Shaping an antibody to fit a GIY-YIG nuclease

This site poses a problem of mixed chemistry: hydrophobic side chains lie among acids, arginines and small polar groups, spread over helices, strands and loops. A binder has to cover that surface while giving partners to the polar groups it takes away from water. The target is a bacterial GIY-YIG nuclease family protein, and the binder is an antibody Fv, a pair of heavy-chain and light-chain variable domains.

Target sequence: MSGRGKYCVYLLECCDGSYYCGITTDMEQRLRQHNAGTASRYTRGRTPVSVVTHTPHCFSKGAALQLECAIKKCPRHKKTAAVKAACIQR

Starting design: VH: QVQLKESGPGILQPSQTLSLTCSFSGFSDEYSSGYSSWIRQPSGKGLEWLAHIIQFDIEFYNPSLKSRLKISKDTSNNQVFLKITSVDTADTATYYCVQDRGRYWGQGTSVTVSS VL: DIVLTQSPGSLAVSLGQRATISCRASESVSSGGQYGLHWYQQKPGQPPKLLIYRASERESGIPDRFSGSGSRTDFTLTINPVEADDVATYYCQQTFKLPLTFGAGTKLEIK

Backbone model:
């Protein structure tokens, strides 16, 4: 029903140790796209890219975008906890 | 307590396929246990990265060997595998299973390819 | 491939003094304040042990006398003070670009 897919918010670690935050309806497909260089300019030059953590697929697109924005604003050392807290608060 | 143990054939002849197994335990999350690597070291020499396998079985290979390498894993049994086809004496080395981006290393397994 | 050149190839240091080991990369291994450069200790008959990750971060359980510094292409591992247990070969590694590569090693001895 409805045109909405359910999204997760995810945090990746790039080969250089930097973090990337995004949203997706399919975590496996998205991770493969990042490592194939077809998802983001940022991660394209920084493979392998692996999952640090992600929320369940339980958010609307709008809610996932808002959460993504909030996590991007966090200092690096707080990003993992911020994603995990979103899981709990849901 | 994290534990890693490699196993392999010890001795091979040229042209055979080297098959290695890493069994691991004691990890509390997939962030650590879901990033597996193989690294080798010839006796008295430096370290050479061979392959990674990460979440969803996404594989990465050293391009100098990539046509001969196959990494795979069995997550339910906490095992990671490496195959190297068409071995020769240059493949003689100690082979290490490595988890969590270099944080955990097995003791290594010695492999000799006799001429 | 990114080549890591370690110097010196070996050094001998008195107990209680400072040891300095250099690693120079053939191209930058940093972007945006993050570094894909790590240091390992390897004793004879043992696997490598991670000491320092991302150039300057000490791995859990590693004593404060090990420290890392540097940026872009020039990195240093400092051991101060040197203790008898530090006799080993030290390797730098880069994870910035595939294939992952290691330096050739620096052998530390006590004189």
């Amino acid at each position: 029903m409805s045109g909405r897919g359910k999204y997760c918010v995810y945090l990746l670690e790039c080969c250089d140790g930097s973090y990337y935050c995004g949203i997706t309806t399919d975590m496996e497909q998205r991770l493969r796209q990042h490592n194939a260089g077809t998802a983001s300019r940022y991660t394209r030059g920084r493979t392998p890219v692996s999952v640090v953590t992600h929320t369940p697929h339980c958010f609307s697109k709008g809610a996932a975008l808002q959460l993504e924005c909030a996590i991007k604003k966090c200092p690096r050392h707080k990003k993992t906890a911020a994603v995990k807290a979103a899981c709990i608060q849901r | 307590q994290v534990q890693l143990k490699e196993s392999g054939p010890g001795i091979l002849q040229p042209s055979q396929t080297l098959s290695l197994t890493c069994s691991f335990s004691g990890f509390s999350d997939e962030y650590s246990s879901g990033y597996s690597s193989w690294i080798r070291q010839p006796s008295g020499k430096g370290l050479e990265w061979l392959a990674h396998i990460i979440q969803f079985d996404i594989e990465f290979y050293n391009p100098s060997l990539k046509s001969r390498l196959k990494i795979s894993k069995d997550t339910s049994n906490n095992q990671v595998f490496l195959k190297i086809t068409s071995v020769d004496t240059a493949d003689t080395a100690t082979y290490y299973c490595v988890q969590d981006r270099g944080r955990y290393w097995g003791q290594g397994t010695s492999v000799t390819v006799s001429s | 491939d990114i080549v890591l050149t370690q110097s010196p190839g070996s050094l001998a240091v008195s107990l209680g003094q400072r040891a300095t080991i250099s690693c120079r990369a053939s191209e930058s291994v940093s972007s945006g304040g993050q570094y894909g450069l790590h240091w390992y200790q390897q004793k004879p008959g043992q696997p490598p042990k991670l000491l320092i990750y991302r150039a300057s971060e000490r791995e859990s359980g590693i004593p404060d006398r090990f420290s890392g510094s540097g940026s872009r292409t020039d990195f240093t591992l400092t051991i101060n003070p040197v203790e008898a247990d530090d006799v080993a070969t030290y390797y730098c590694q880069q994870t910035f670009k595939l294939p992952l590569t290691f330096g050739a090693g620096t052998k530390l001895e006590i004189k």

All structures and binding effects described here are computed predictions, not laboratory measurements. Residues are numbered sequentially along each chain, not by an antibody convention. Each mutant is made from and compared with the best design so far, called the reference, which at first is the starting design.

Which is predicted to bind more tightly, the reference or a mutant with heavy-chain Phe60 to Ile? The reference, by a wide margin. This CDR-H2 phenylalanine rests against target Asn35 and Pro48, and with isoleucine no reliable binding arrangement emerges. Both side chains are hydrophobic, so the ring's reach and flat face are probably what matter.

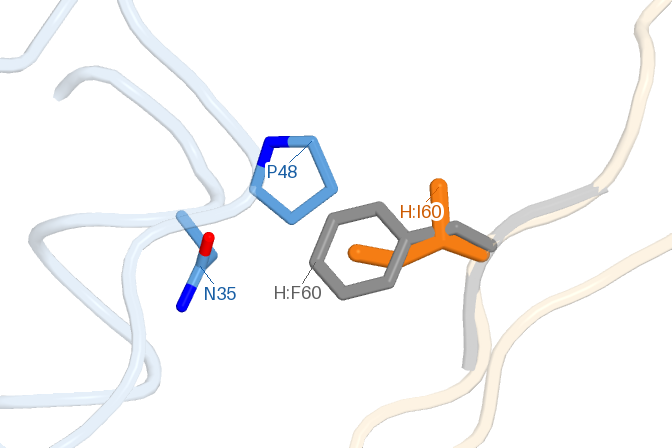
Heavy-chain Phe60 to Ile is overlaid on the reference pose near target Asn35 and Pro48, with the old side chain gray, the new one orange and target residues blue. The close-ups each come from a single predicted structure, whose polar contacts are dashed; the text counts only contacts that most of the models share.

Can heavy-chain Ile54 to Phe, together with heavy-chain Ile58 to Val, out-bind the reference? No, predicted binding falls far short. In CDR-H2, Ile54 touches target Ser50, while Ile58 lies against Leu31 and Arg32 on a target helix. The mutant cannot be placed with confidence. Crowding from the larger residue or a gap left by the smaller one could be responsible.

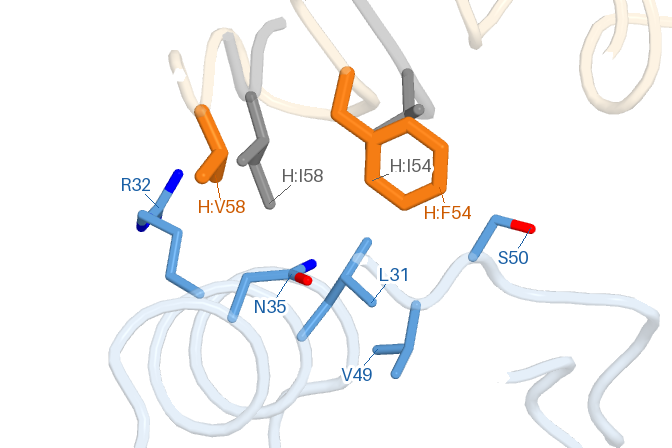
Heavy-chain Ile54 to Phe and Ile58 to Val are shown with target Leu31, Arg32, Asn35, Val49 and Ser50.

True or false: heavy-chain Phe56 to Asp with light-chain Ser31 to Val strengthens binding? False; predicted binding gets much weaker. Phe56 in CDR-H2 covers target Met27, Glu28 and Leu31, and its backbone hydrogen-bonds to target Arg32. Ser31 in CDR-L1 hydrogen-bonds to target Arg46. The mutant's pose is uncertain, but either edit could hurt: aspartate brings negative charge to a partly oily patch beside a glutamate, and valine lacks serine's hydroxyl.

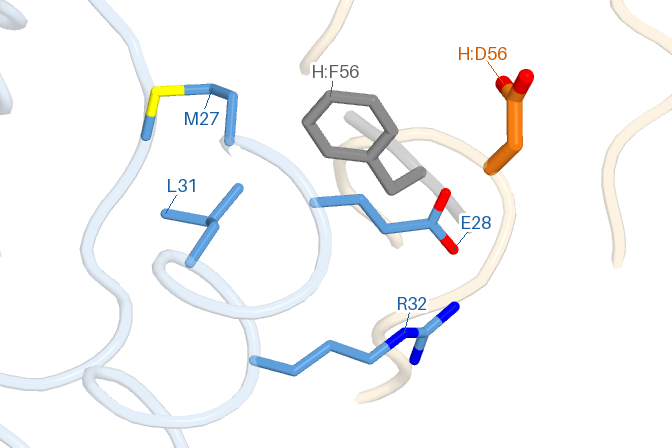
Heavy-chain Phe56 to Asp is overlaid on the reference pose beside target Met27, Glu28, Leu31 and Arg32.

Is heavy-chain Ile54 to Ala predicted to strengthen or weaken binding? To weaken it greatly. Alanine removes most of the side chain that meets target Ser50, and no convincing complex forms. That modest-looking contact may matter, or isoleucine may help hold CDR-H2 in shape.

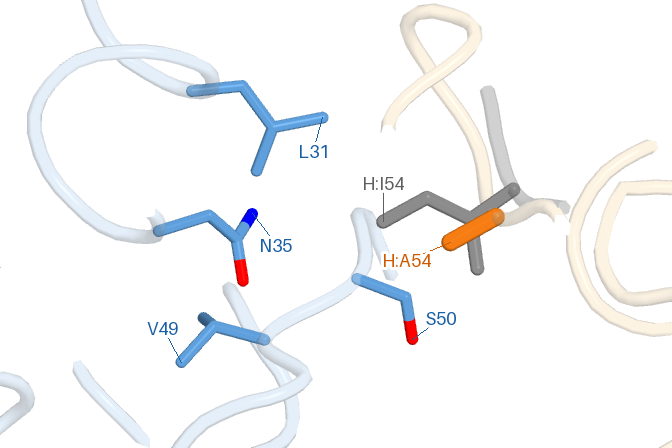
Heavy-chain Ile54 to Ala is overlaid on the reference pose near target Leu31, Asn35, Val49 and Ser50.

Compare light-chain Phe96 to Asp with the reference: which should bind more tightly? The prediction strongly favors the reference. The CDR-L3 ring lies against target Asp16, whereas the mutant has no dependable pose. Lost packing and repulsion between neighboring carboxylates are both plausible causes.

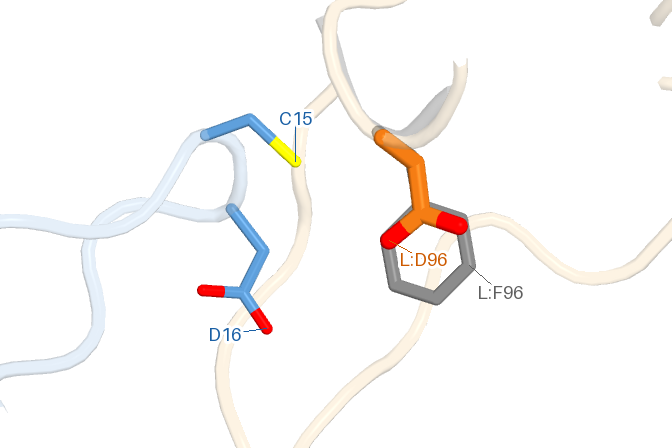
Light-chain Phe96 to Asp is shown beside target Cys15 and Asp16.

Can light-chain Gln34 to Tyr with light-chain Leu98 to Asn out-bind the reference? Yes, it is predicted to. In CDR-L1, glutamine touches only target Ser18, while tyrosine spreads across target Asp16, Gly17 and Ser18. In CDR-L3, leucine's packing against target Pro48 gives way to an asparagine that just grazes target Thr47 and Pro48. The ring's broader coverage is a plausible source of the gain, although neither edit is tested alone. Both carry forward in the new reference.

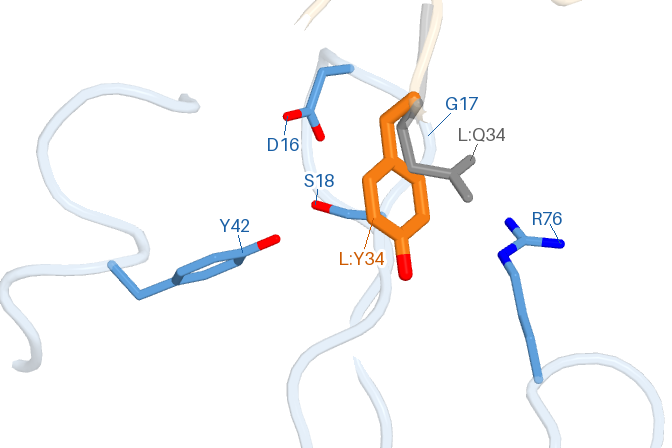
Light-chain Gln34 to Tyr is shown with target Asp16, Gly17, Ser18, Tyr42 and Arg76.

True or false: heavy-chain Ile58 to Asn strengthens binding? False; modelled binding is far weaker. Asparagine keeps isoleucine's contacts with target Leu31 and Arg32 and even adds a hydrogen bond to target Asn35, so the contacts alone do not explain the loss. Perhaps the new bond fails to repay the cost of stripping water from an amide.

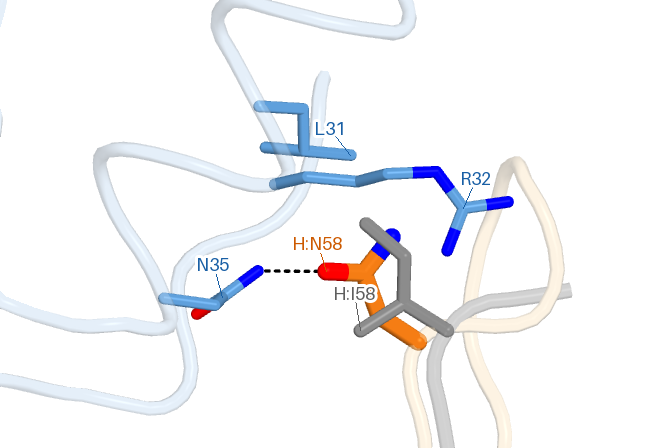
Heavy-chain Ile58 to Asn is shown against target Leu31, Arg32 and Asn35.

Is heavy-chain Phe56 to Leu expected to strengthen or weaken binding? It is predicted to weaken it sharply. Phenylalanine spans target Met27, Glu28 and Leu31, but with leucine the antibody's placement becomes unclear. Hydrophobic character alone seems insufficient on this helix, which may need the breadth of an aromatic ring.

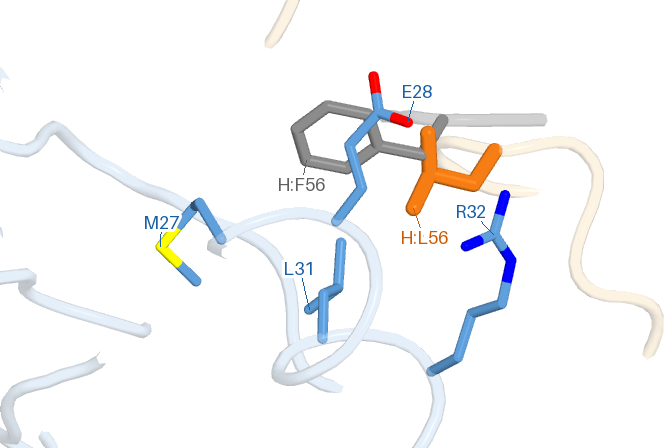
Heavy-chain Phe56 to Leu is shown with target Met27, Glu28, Leu31 and Arg32.

Which binds more tightly in the prediction, the heavy-chain Tyr31 to Glu mutant or the reference? The reference does, by far. This CDR-H1 tyrosine hydrogen-bonds to target Glu13 and leans on target Val52. The mutant yields no trustworthy pose, probably because glutamate gives up the ring and confronts the target's acid with another negative charge.

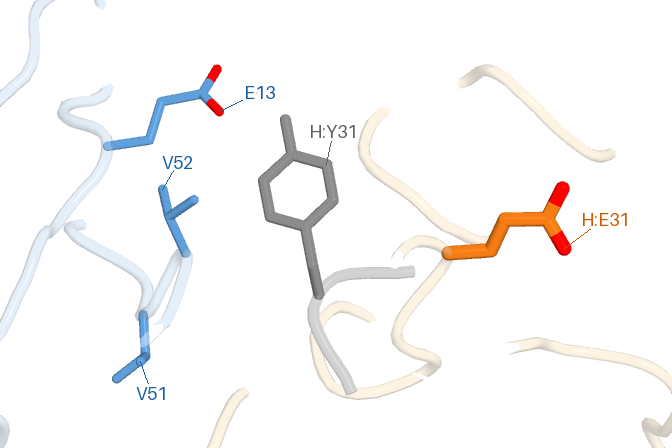
Heavy-chain Tyr31 to Glu is overlaid on the reference pose near target Glu13, Val51 and Val52.

Can heavy-chain Phe56 to Val with light-chain Arg54 to Leu beat the reference? No, its computed binding is much poorer. Arg54 in CDR-L2 sits near target Arg76, so leucine might relieve some repulsion, but the mutant's contacts cannot be reliably assigned. Losing the heavy-chain ring from the target helix is a likely cause, given the previous result. The light-chain edit's own effect remains unknown.

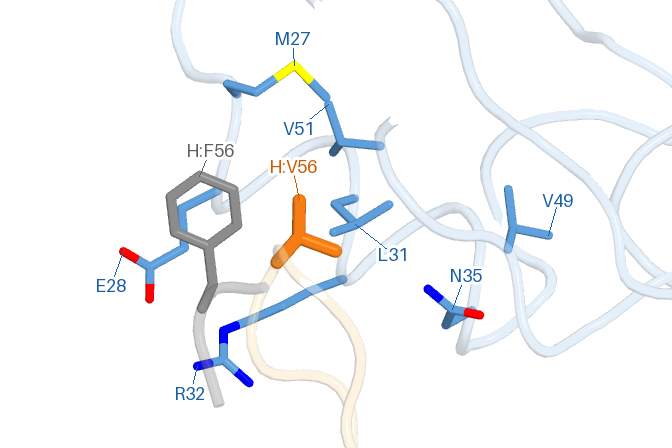
Heavy-chain Phe56 to Val is overlaid on the reference pose among target residues including Met27, Glu28, Leu31 and Arg32.

True or false: light-chain Ser31 to Arg strengthens binding? True, predicted binding improves. In the current reference, the serine only brushes target Arg46. Arginine forms a salt bridge with target Asp16 and lies along target Arg46, while light-chain Tyr34 loses its contact with target Gly17. The new charge pair and packing apparently outweigh that loss and the closeness of the positive charges. This mutant becomes the reference.

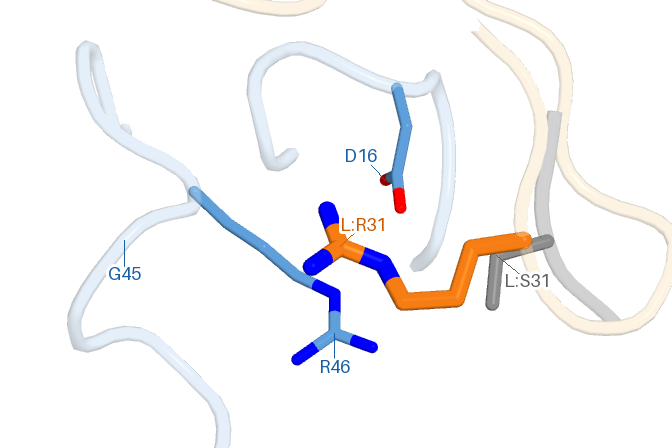
Light-chain Ser31 to Arg is shown with target Asp16, Gly45 and Arg46.

Is heavy-chain Gln55 to Tyr with heavy-chain Arg101 to Asn predicted to strengthen or weaken binding? To weaken it severely. Gln55 in CDR-H2 sits against target Val51 and hydrogen-bonds to its backbone. Arg101 in CDR-H3 makes a salt bridge to target Glu13 and a hydrogen bond to target Ser50. No clear pose survives the edits. Tyrosine may fit poorly in the amide's place, and asparagine is short and uncharged, but their effects cannot be separated.

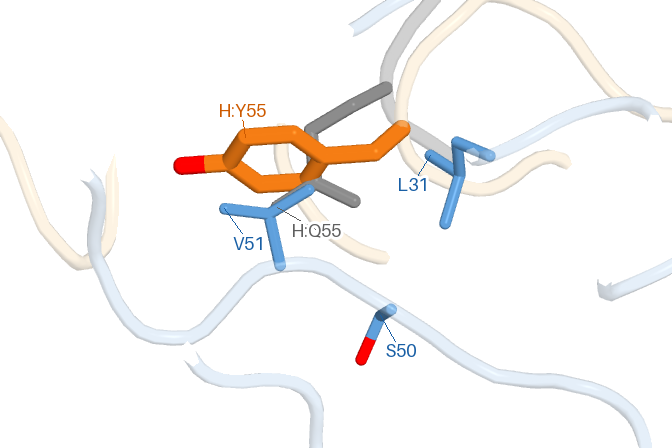
Heavy-chain Gln55 to Tyr is overlaid on the reference pose beside target Leu31, Ser50 and Val51.

Set heavy-chain Ile54 to Val plus light-chain Arg31 to Ile against the reference: which binds more tightly? The reference is predicted to, by a long way. The valine still touches target Ser50 and the new isoleucine still meets target Arg46, but the salt bridge to target Asp16 disappears. Added packing of heavy-chain His52 against target Pro48, and heavy-chain Ile58 against target Asn35, does not compensate. The missing bridge probably contributes, and the smaller valine may too.

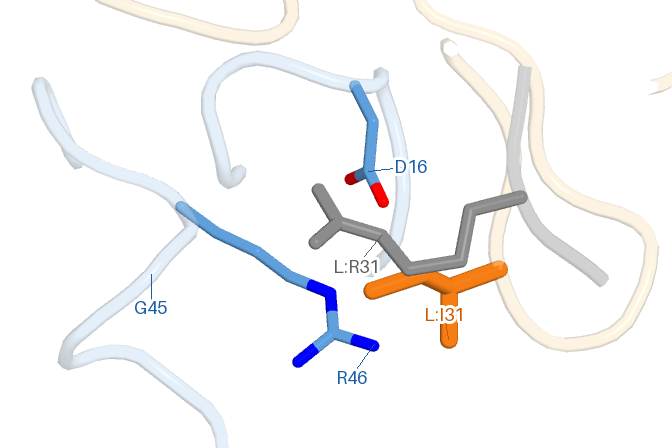
Light-chain Arg31 to Ile is shown with target Asp16, Gly45 and Arg46.

Can heavy-chain Phe56 to Gly with light-chain Phe96 to Trp out-bind the reference? No, it falls far behind in the prediction. Tryptophan settles against target Asp16, where the reference's ring only skims target Cys15 and Asp16, but glycine makes no lasting contact with the target. Heavy-chain Ile58 and Phe60 gain contacts with target Asn35 and Thr47, respectively, while heavy-chain Ile54 loses its packing with target Ser50 and light-chain Arg31 with target Arg46. Uncovering the helix probably dominates, though tryptophan cannot be judged separately.

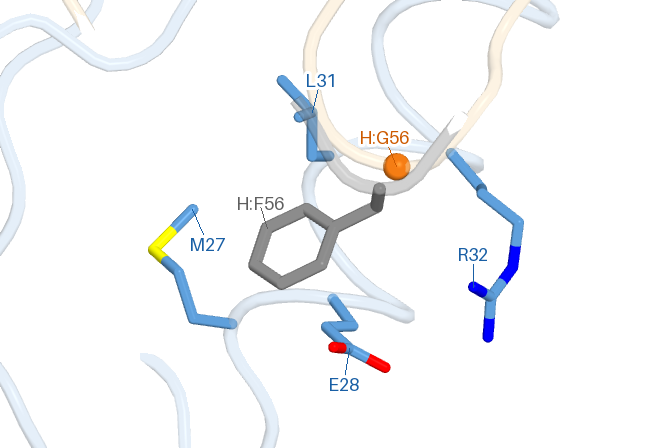
Heavy-chain Phe56 to Gly is shown beside target Met27, Glu28, Leu31 and Arg32.

True or false: heavy-chain Glu30 to Lys with heavy-chain Arg101 to Lys strengthens binding? False; predicted binding is essentially unchanged, and the reference stays. Position 30 in CDR-H1 has no consistent hold on the target with either residue. Lys101 preserves the salt bridge to target Glu13 and the hydrogen bond to target Ser50, suggesting that either positive side chain can serve. Heavy-chain Tyr31 trades its contacts with target Glu13 and Val52 for packing against target Val51 and a hydrogen bond to target His54.

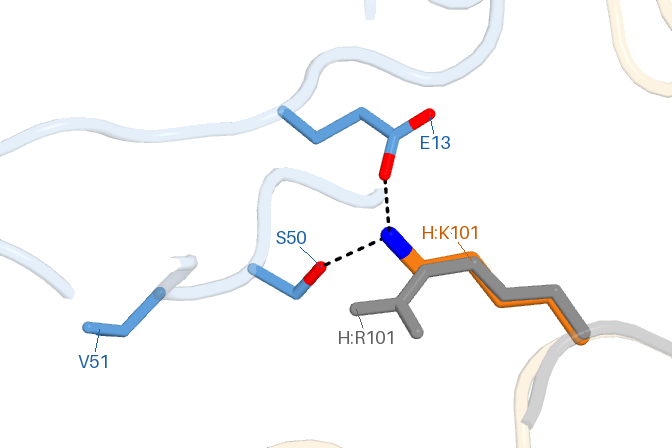
Heavy-chain Arg101 to Lys is shown with target Glu13, Ser50 and Val51.

The best design overall keeps the original heavy chain and carries light-chain Ser31 to Arg, Gln34 to Tyr and Leu98 to Asn. It is predicted to bind far better than the start, with moderate confidence in the modelled interface.

Final design: VH: QVQLKESGPGILQPSQTLSLTCSFSGFSDEYSSGYSSWIRQPSGKGLEWLAHIIQFDIEFYNPSLKSRLKISKDTSNNQVFLKITSVDTADTATYYCVQDRGRYWGQGTSVTVSS VL: DIVLTQSPGSLAVSLGQRATISCRASESVSRGGYYGLHWYQQKPGQPPKLLIYRASERESGIPDRFSGSGSRTDFTLTINPVEADDVATYYCQQTFKNPLTFGAGTKLEIK

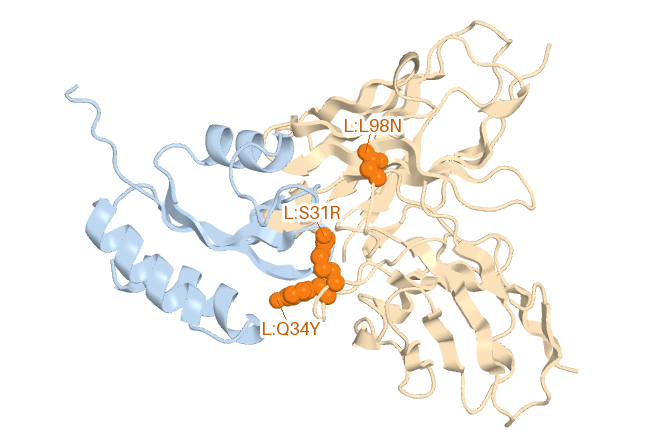
The whole final complex is shown with the target pale blue, the binder pale orange and side chains that differ from the start as orange spheres.

For this target, the predictions favor a closely fitted CDR-H2. That means heavy-chain Phe56 on the target helix, heavy-chain Phe60 against target Asn35 and Pro48, and isoleucines at heavy-chain 54 and 58. Near target Glu13, they favor heavy-chain Tyr31 and appear to accept arginine or lysine at heavy-chain 101. Heavy-chain Gln55 and light-chain Thr95 hydrogen-bond to the target backbone, and heavy-chain Tyr35 meets target Ser50, though none of these is tested alone.

The predicted gains come from the light chain, with arginine at 31 pairing with target Asp16 and, less certainly, tyrosine at 34 covering target Asp16 and Ser18. The predictions argue against replacing the CDR-H2 rings with aliphatic side chains, cutting heavy-chain Ile54 back to alanine, making heavy-chain Ile58 polar, or placing acidic residues opposite target Glu13 and Asp16.